# Designing a nanobody against holo-ACP synthase

A tryptophan on a beta strand is the most distinctive residue of this site on holo-ACP synthase from Mycoplasmatota, a surface of helices, strands and loops. The binder is a nanobody, numbered sequentially along its chain rather than by an antibody scheme. All structures and outcomes here come from computation, not experiment.

Target sequence: MIGIDITKLSRFKNKTDAFLKKVLHPNELVLYNQLNNDEKIKFLATRWVIKEAIFKANNQKSSFSKLNIVKNKLKYWLIDNNEIIDHRFQISTSNDGDFVVAVVYLIDRR

Starting nanobody: QVQLVESGGGLVQAGGSLRLSCAASGSIASIDYLGWYRQAPGKQRELVAAIISEDKTAYADSVKGRFTLSRDNAKNTVYLQMNSLKPEDTAVYYCNVVEEEAYWGQGTQVTVSS

Each trial makes replacements in the working design, the best binder so far, and is compared with it.

## Glu101Gln

Problem: Does Glu101Gln, in CDR3, reduce the binder's predicted hold on the target?

Solution: Yes, the predicted hold is reduced. Glu101 hydrogen-bonds to and packs against target His87, whereas the glutamine variant has no reliable pose. Glutamine is similar in size but neutral, so the charge may matter.

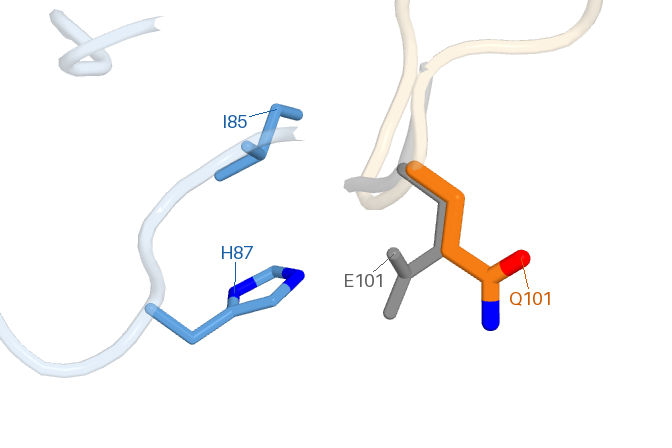
Glu101Gln near target Ile85 and His87, with the old side chain gray, the new one orange and target residues blue. The close-ups each come from a single predicted structure, whose polar contacts are dashed; only those that persist from model to model count as bonds in the text.

## Ala58Tyr/Val98Ser

Problem: Summarise the predicted binding consequence of Ala58Tyr/Val98Ser, in CDR2 and CDR3.

Solution: Reduced binding is predicted. Ala58 nestles against the target helix at Val30, Leu31 and Gln34, while Val98 touches target Val70 and makes a backbone hydrogen bond to Asn72. The variant cannot be placed confidently; crowding at 58 or lost nonpolar surface at 98 could be responsible.

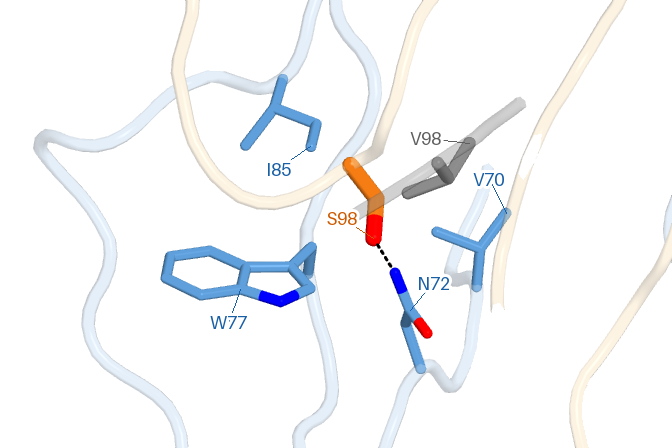
Val98Ser near target Val70, Asn72, Trp77 and Ile85.

## Ala50Phe/Val98Leu

Problem: Does Ala50Phe/Val98Leu, in CDR2 and CDR3, improve or worsen predicted binding?

Solution: It worsens the prediction, leaving no dependable pose. Ala50 only grazes target Leu31, yet may lack room for a ring. Leucine also reshapes the side chain facing target Val70, so the cause is unresolved.

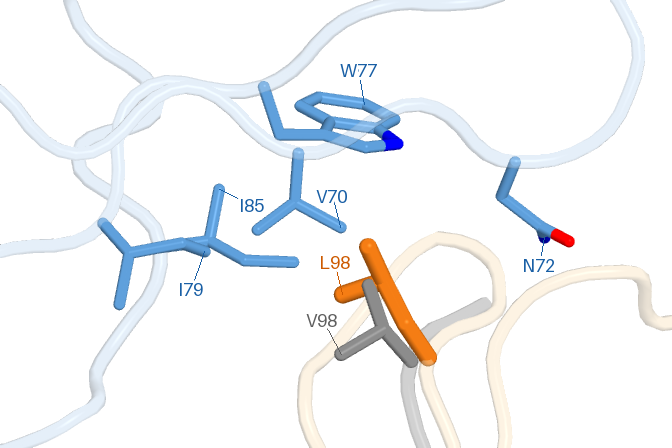
Val98Leu near target Val70, Asn72 and Ile79.

## Glu101Phe/Ala102Tyr

Problem: Is the CDR3 variant Glu101Phe/Ala102Tyr predicted to bind less well than the working design?

Solution: No, comparable binding is predicted. Position 101 gives up target His87, and the binder's CDR1 loses backbone bonds to target Asn72. Tyr102, however, packs against target Ile85, which alanine hardly reaches, and binder Ile52 gains target Gln34. The new packing may offset the losses.

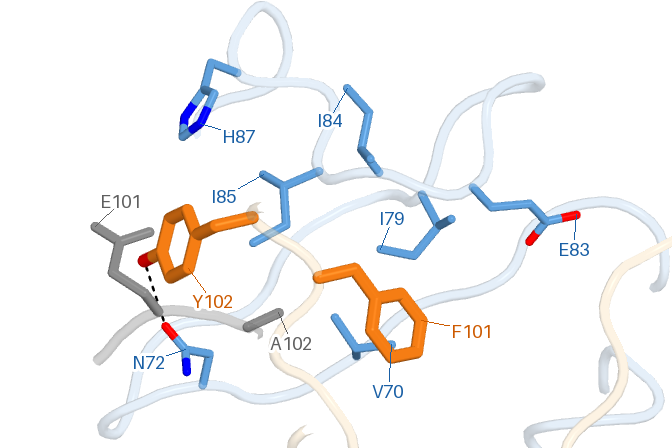
Glu101Phe/Ala102Tyr near target Ile85 and His87, with the old binder laid onto the new pose.

## Glu100Gln/Ala102Gly

Problem: Assess whether the CDR3 variant Glu100Gln/Ala102Gly is expected to gain or lose affinity.

Solution: It is predicted to lose affinity, and its pose is uncertain. Glu100 bonds to target His87 only through backbone, and Ala102 scarcely meets the target, so the contacts do not explain the loss.

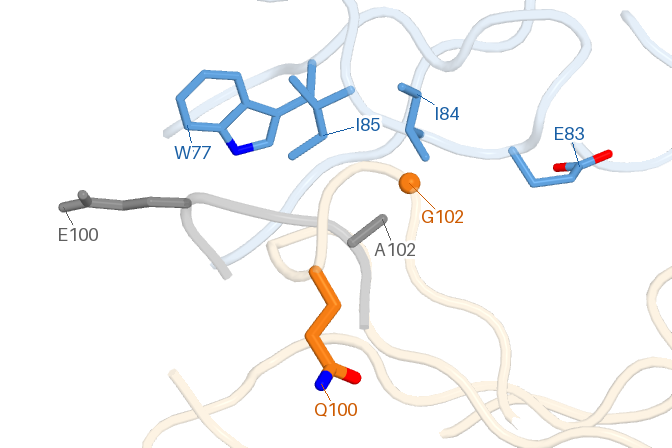
Glu100Gln/Ala102Gly laid onto the earlier pose, near target Trp77, Glu83 and Ile85.

## Ala58Phe/Glu99Leu

Problem: Does Ala58Phe/Glu99Leu, in CDR2 and CDR3, loosen the modelled hold?

Solution: Yes, the modelled hold weakens, and no trustworthy pose emerges. Glu99 has a backbone bond to target Trp77, which leucine could in principle keep. A ring crowding the target helix at binder position 58 is plausible, though this pair cannot establish it.

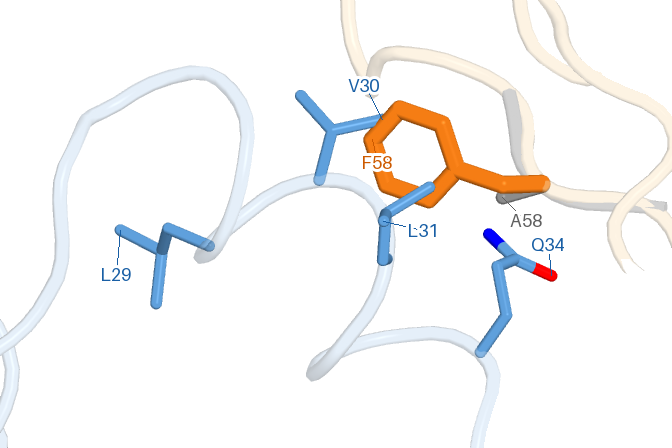
Ala58Phe laid onto the earlier pose, near target Val30, Leu31 and Gln34.

## Glu101His

Problem: What is the computed binding consequence of Glu101His?

Solution: Binding is predicted to decline. The variant's placement is unreliable; histidine can hydrogen-bond, but apparently cannot stand in for the carboxylate facing target His87.

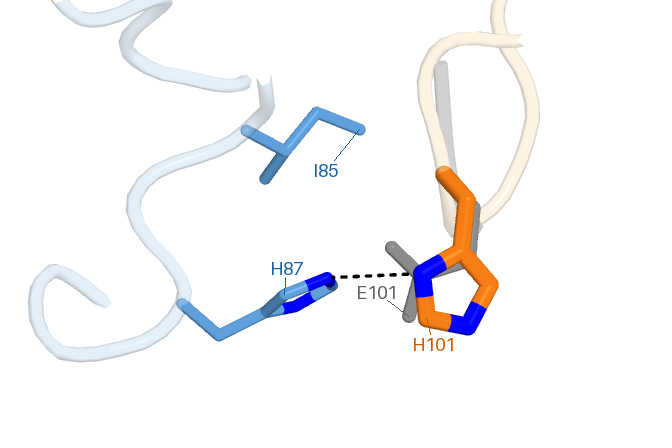
Glu101His near target Ile85 and His87.

## Ile52Met

Problem: Can you tell whether Ile52Met, in CDR2, improves or worsens predicted binding?

Solution: It improves predicted binding and enters the working design. Isoleucine packs on target Leu31 alone, while methionine also reaches Gln34. Its longer, flexible chain probably follows the helix surface better.

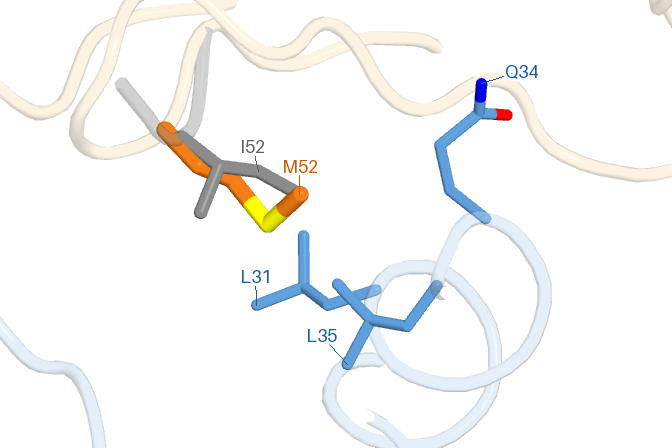
Ile52Met near target Leu31, Gln34 and Leu35.

## Tyr33Met

Problem: Is weaker binding predicted for Tyr33Met, in CDR1?

Solution: No, similar binding is expected, and tyrosine stays. Tyr33 now touches target Leu31 and Val70, with a backbone bond to Asn72; methionine keeps only Leu31. Binder Val98 also loses target Val70, but Met52 gains target Leu35, perhaps compensating.

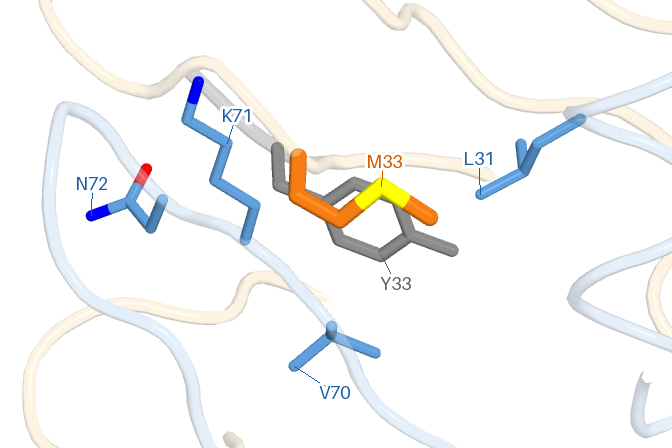
Tyr33Met near target Leu31, Val70 and Asn72.

## Tyr33Trp/Val98Ile

Problem: Is Tyr33Trp/Val98Ile expected to gain or lose affinity?

Solution: Likely neither; predicted affinity holds. Tryptophan reproduces tyrosine's contacts. Ile98 adds packing and a backbone bond at target Asn72, while binder Glu99 loses its bond to target Trp77. The pair is not kept.

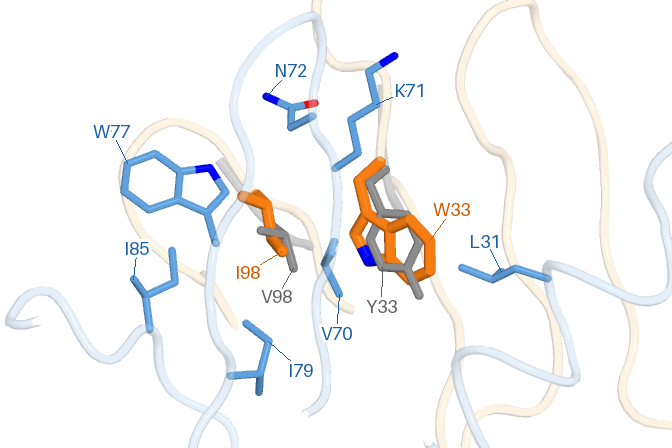
Tyr33Trp/Val98Ile near target Leu31, Val70 and Asn72.

## Val98Tyr

Problem: Does Val98Tyr reduce the computed hold on the target?

Solution: No, the computed hold becomes firmer, and Tyr98 is carried forward. Valine touches only target Val70; tyrosine spans Val70, Asn72, Ile79 and Ile85 and makes a backbone bond to Asn72. Binder Glu99 also gains a salt bridge to target Lys73. Covering this largely nonpolar patch seems to outweigh the CDR1 contacts lost at target Val70 and Asn72.

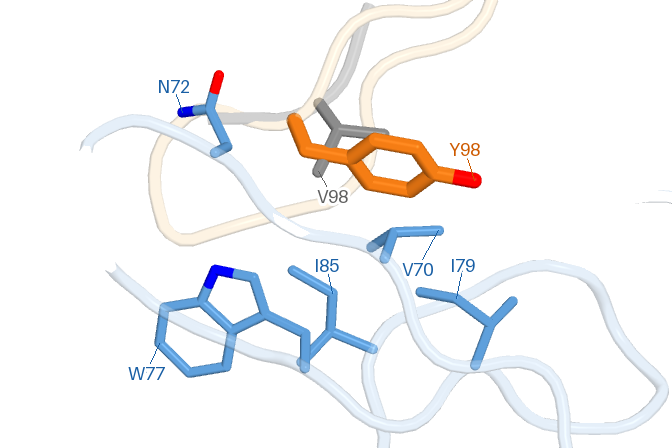
Val98Tyr near target Val70, Asn72, Ile79 and Ile85.

## Glu100Arg

Problem: Summarise the effect of Glu100Arg on modelled binding.

Solution: Predicted binding is essentially unaltered. The backbone bond to target His87 survives the charge reversal, suggesting that this side chain contributes little.

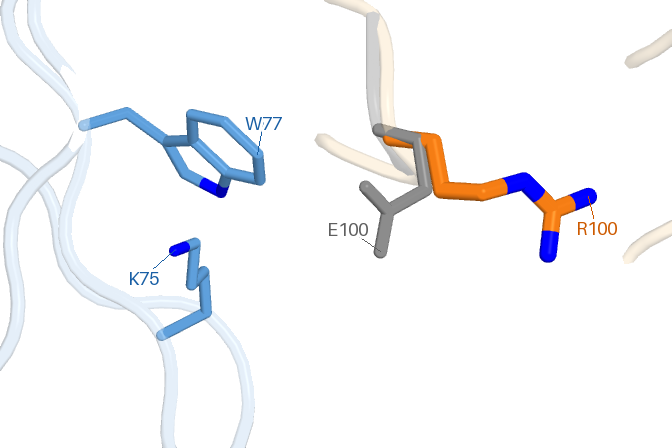
Glu100Arg near target Lys75 and Trp77.

## Tyr98Asn

Problem: Does Tyr98Asn improve or worsen predicted binding?

Solution: It worsens modelled binding. Asparagine keeps target Val70 and the backbone bond to Asn72 but misses Ile79 and Ile85, probably being too short and polar. Binder Glu99 loses its salt bridge, and Glu101 leaves target His87, although Glu100 now packs there.

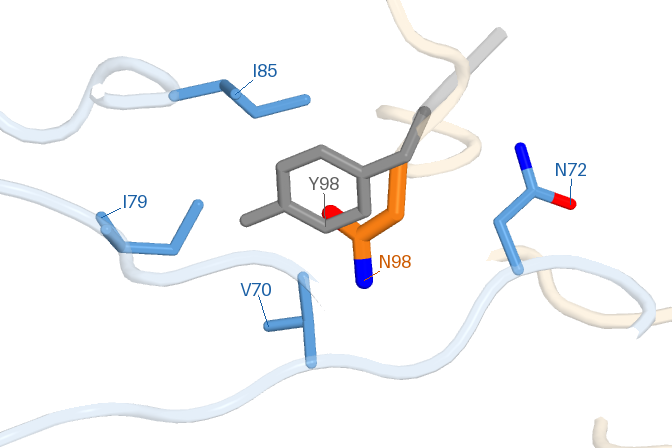
Tyr98Asn near target Val70, Asn72, Ile79 and Ile85.

## Glu100Asp

Problem: Is the Glu100Asp variant predicted to bind less well?

Solution: No, comparable binding is expected, and glutamate stays. The shorter acid keeps the bond to target His87, as suits a contact made by the binder's backbone.

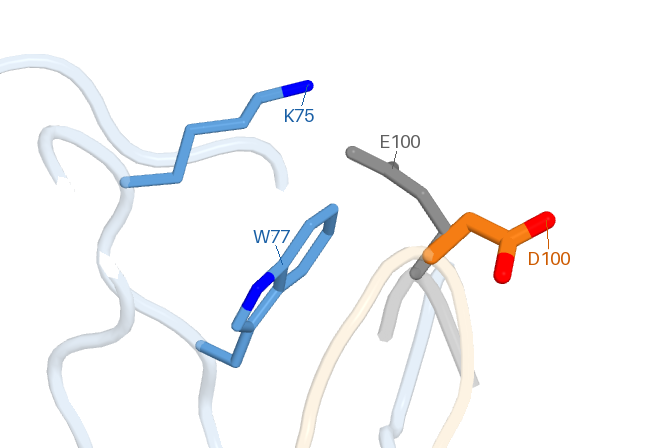
Glu100Asp near target Lys75 and Trp77.

## Glu101Gly

Problem: Assess the expected change in affinity with Glu101Gly.

Solution: Affinity is predicted to fall. Removing the side chain removes the hydrogen bond and packing at target His87. Binder Tyr98 also slips off target Asn72, and Glu99's regained backbone bond to target Trp77 apparently cannot make up for this.

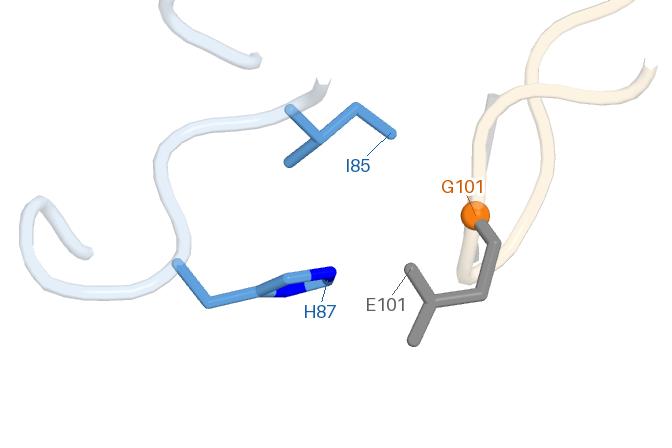
Glu101Gly near target Ile85 and His87.

## Tyr33Met/Thr57His

Problem: Does Tyr33Met/Thr57His, in CDR1 and CDR2, weaken the predicted hold?

Solution: No, the predicted hold strengthens, and both replacements are kept. Tyr33 by now only brushes target Asn72, whereas methionine packs on Leu31. Position 57 stays marginal to target Gln34. Framework Arg45 gains target Glu83, while the binder loses Tyr98's packing on Asn72 and Glu99's salt bridge. Tyr33Met alone was neutral before Tyr98 arrived, so the gain could reflect that new setting, the histidine, or both.

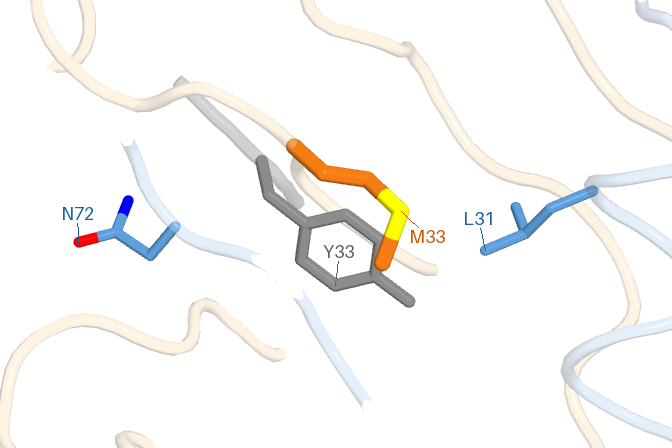
Tyr33Met near target Leu31 and Asn72.

## Lys56Trp/Ala58Val

Problem: What does the CDR2 pair Lys56Trp/Ala58Val mean for predicted binding?

Solution: Greatly reduced binding is predicted, without a credible pose. Tryptophan cannot form Lys56's salt bridge to target Glu39, and valine adds bulk where Ala58 meets the target helix. Either could account for the drop.

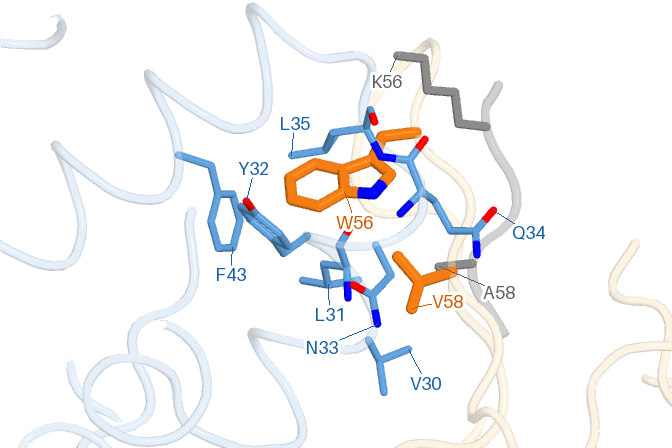
Lys56Trp/Ala58Val laid onto the earlier pose, near target Val30, Leu31, Gln34 and Leu35.

## Glu99Asn/Glu100Gly

Problem: Does the CDR3 pair Glu99Asn/Glu100Gly improve or worsen modelled binding?

Solution: It improves computed binding, and both replacements join the working design. The glutamates' backbone bonds to target Trp77 and His87 disappear, and Gly100 makes little contact, but Asn99 hydrogen-bonds to target Asn72. Binder Ser30 and Asp32 gain backbone bonds to Asn72 too, and Asp32 adds a salt bridge to target Lys71. The loops may settle better, though neither replacement can be credited alone.

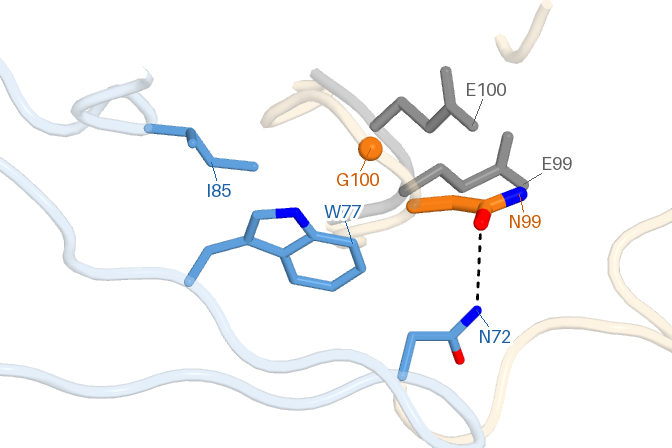
Glu99Asn/Glu100Gly near target Asn72, Trp77 and Ile85.

## Ala58Asp

Problem: Is weaker binding expected from Ala58Asp?

Solution: Yes, much weaker binding is predicted, and the pose becomes indeterminate. Aspartate brings bulk and charge to alanine's spot against target Val30, Leu31 and Gln34. Every larger residue tried here accompanies a loss, suggesting tight space, though only aspartate is tested alone.

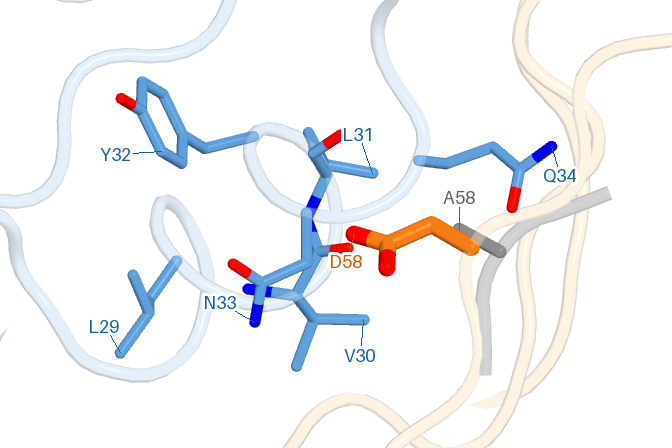
Ala58Asp laid onto the earlier pose, near target Val30, Leu31 and Gln34.

## What the target wants from a binder

The best design carries Tyr33Met/Ile52Met/Thr57His/Val98Tyr/Glu99Asn/Glu100Gly. It is predicted to bind far better than the start, with a confidently modelled interface.

Final nanobody: QVQLVESGGGLVQAGGSLRLSCAASGSIASIDMLGWYRQAPGKQRELVAAIMSEDKHAYADSVKGRFTLSRDNAKNTVYLQMNSLKPEDTAVYYCNVYNGEAYWGQGTQVTVSS

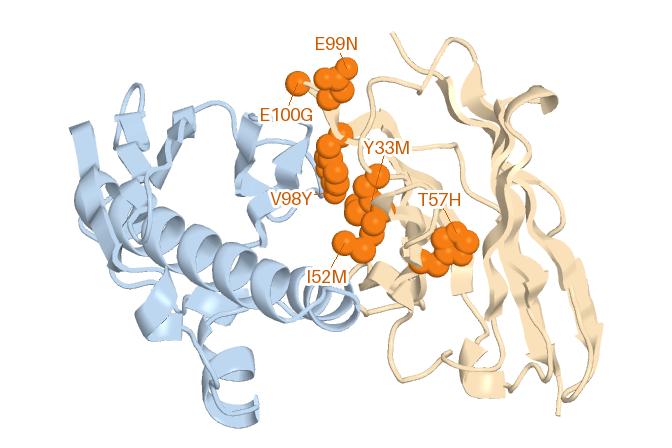
The final complex, with the target pale blue, the binder pale orange and side chains that differ from the start as orange spheres.

Along the target helix bearing Val30, Leu31 and Gln34, the predictions favor a small alanine at binder position 58 and a flexible methionine at 52, supported by Met33 and framework Leu47. On target Val70 and Ile79, they favor a broad aromatic side chain, Tyr98.

Polar contacts surround this packing. Binder Asp32 pairs with target Lys71 and Lys73, Lys56 with target Glu39, and Glu101 with target His87, while Ser30, Asp32 and Asn99 hydrogen-bond to target Asn72. Framework Arg45 and Trp104 rest on target Glu83. Binder position 100 tolerates either charge.

The predictions argue against bulk or charge at binder position 58, a small polar residue at 98, and replacing Glu101 on its own, a loss tolerated only in Glu101Phe/Ala102Tyr.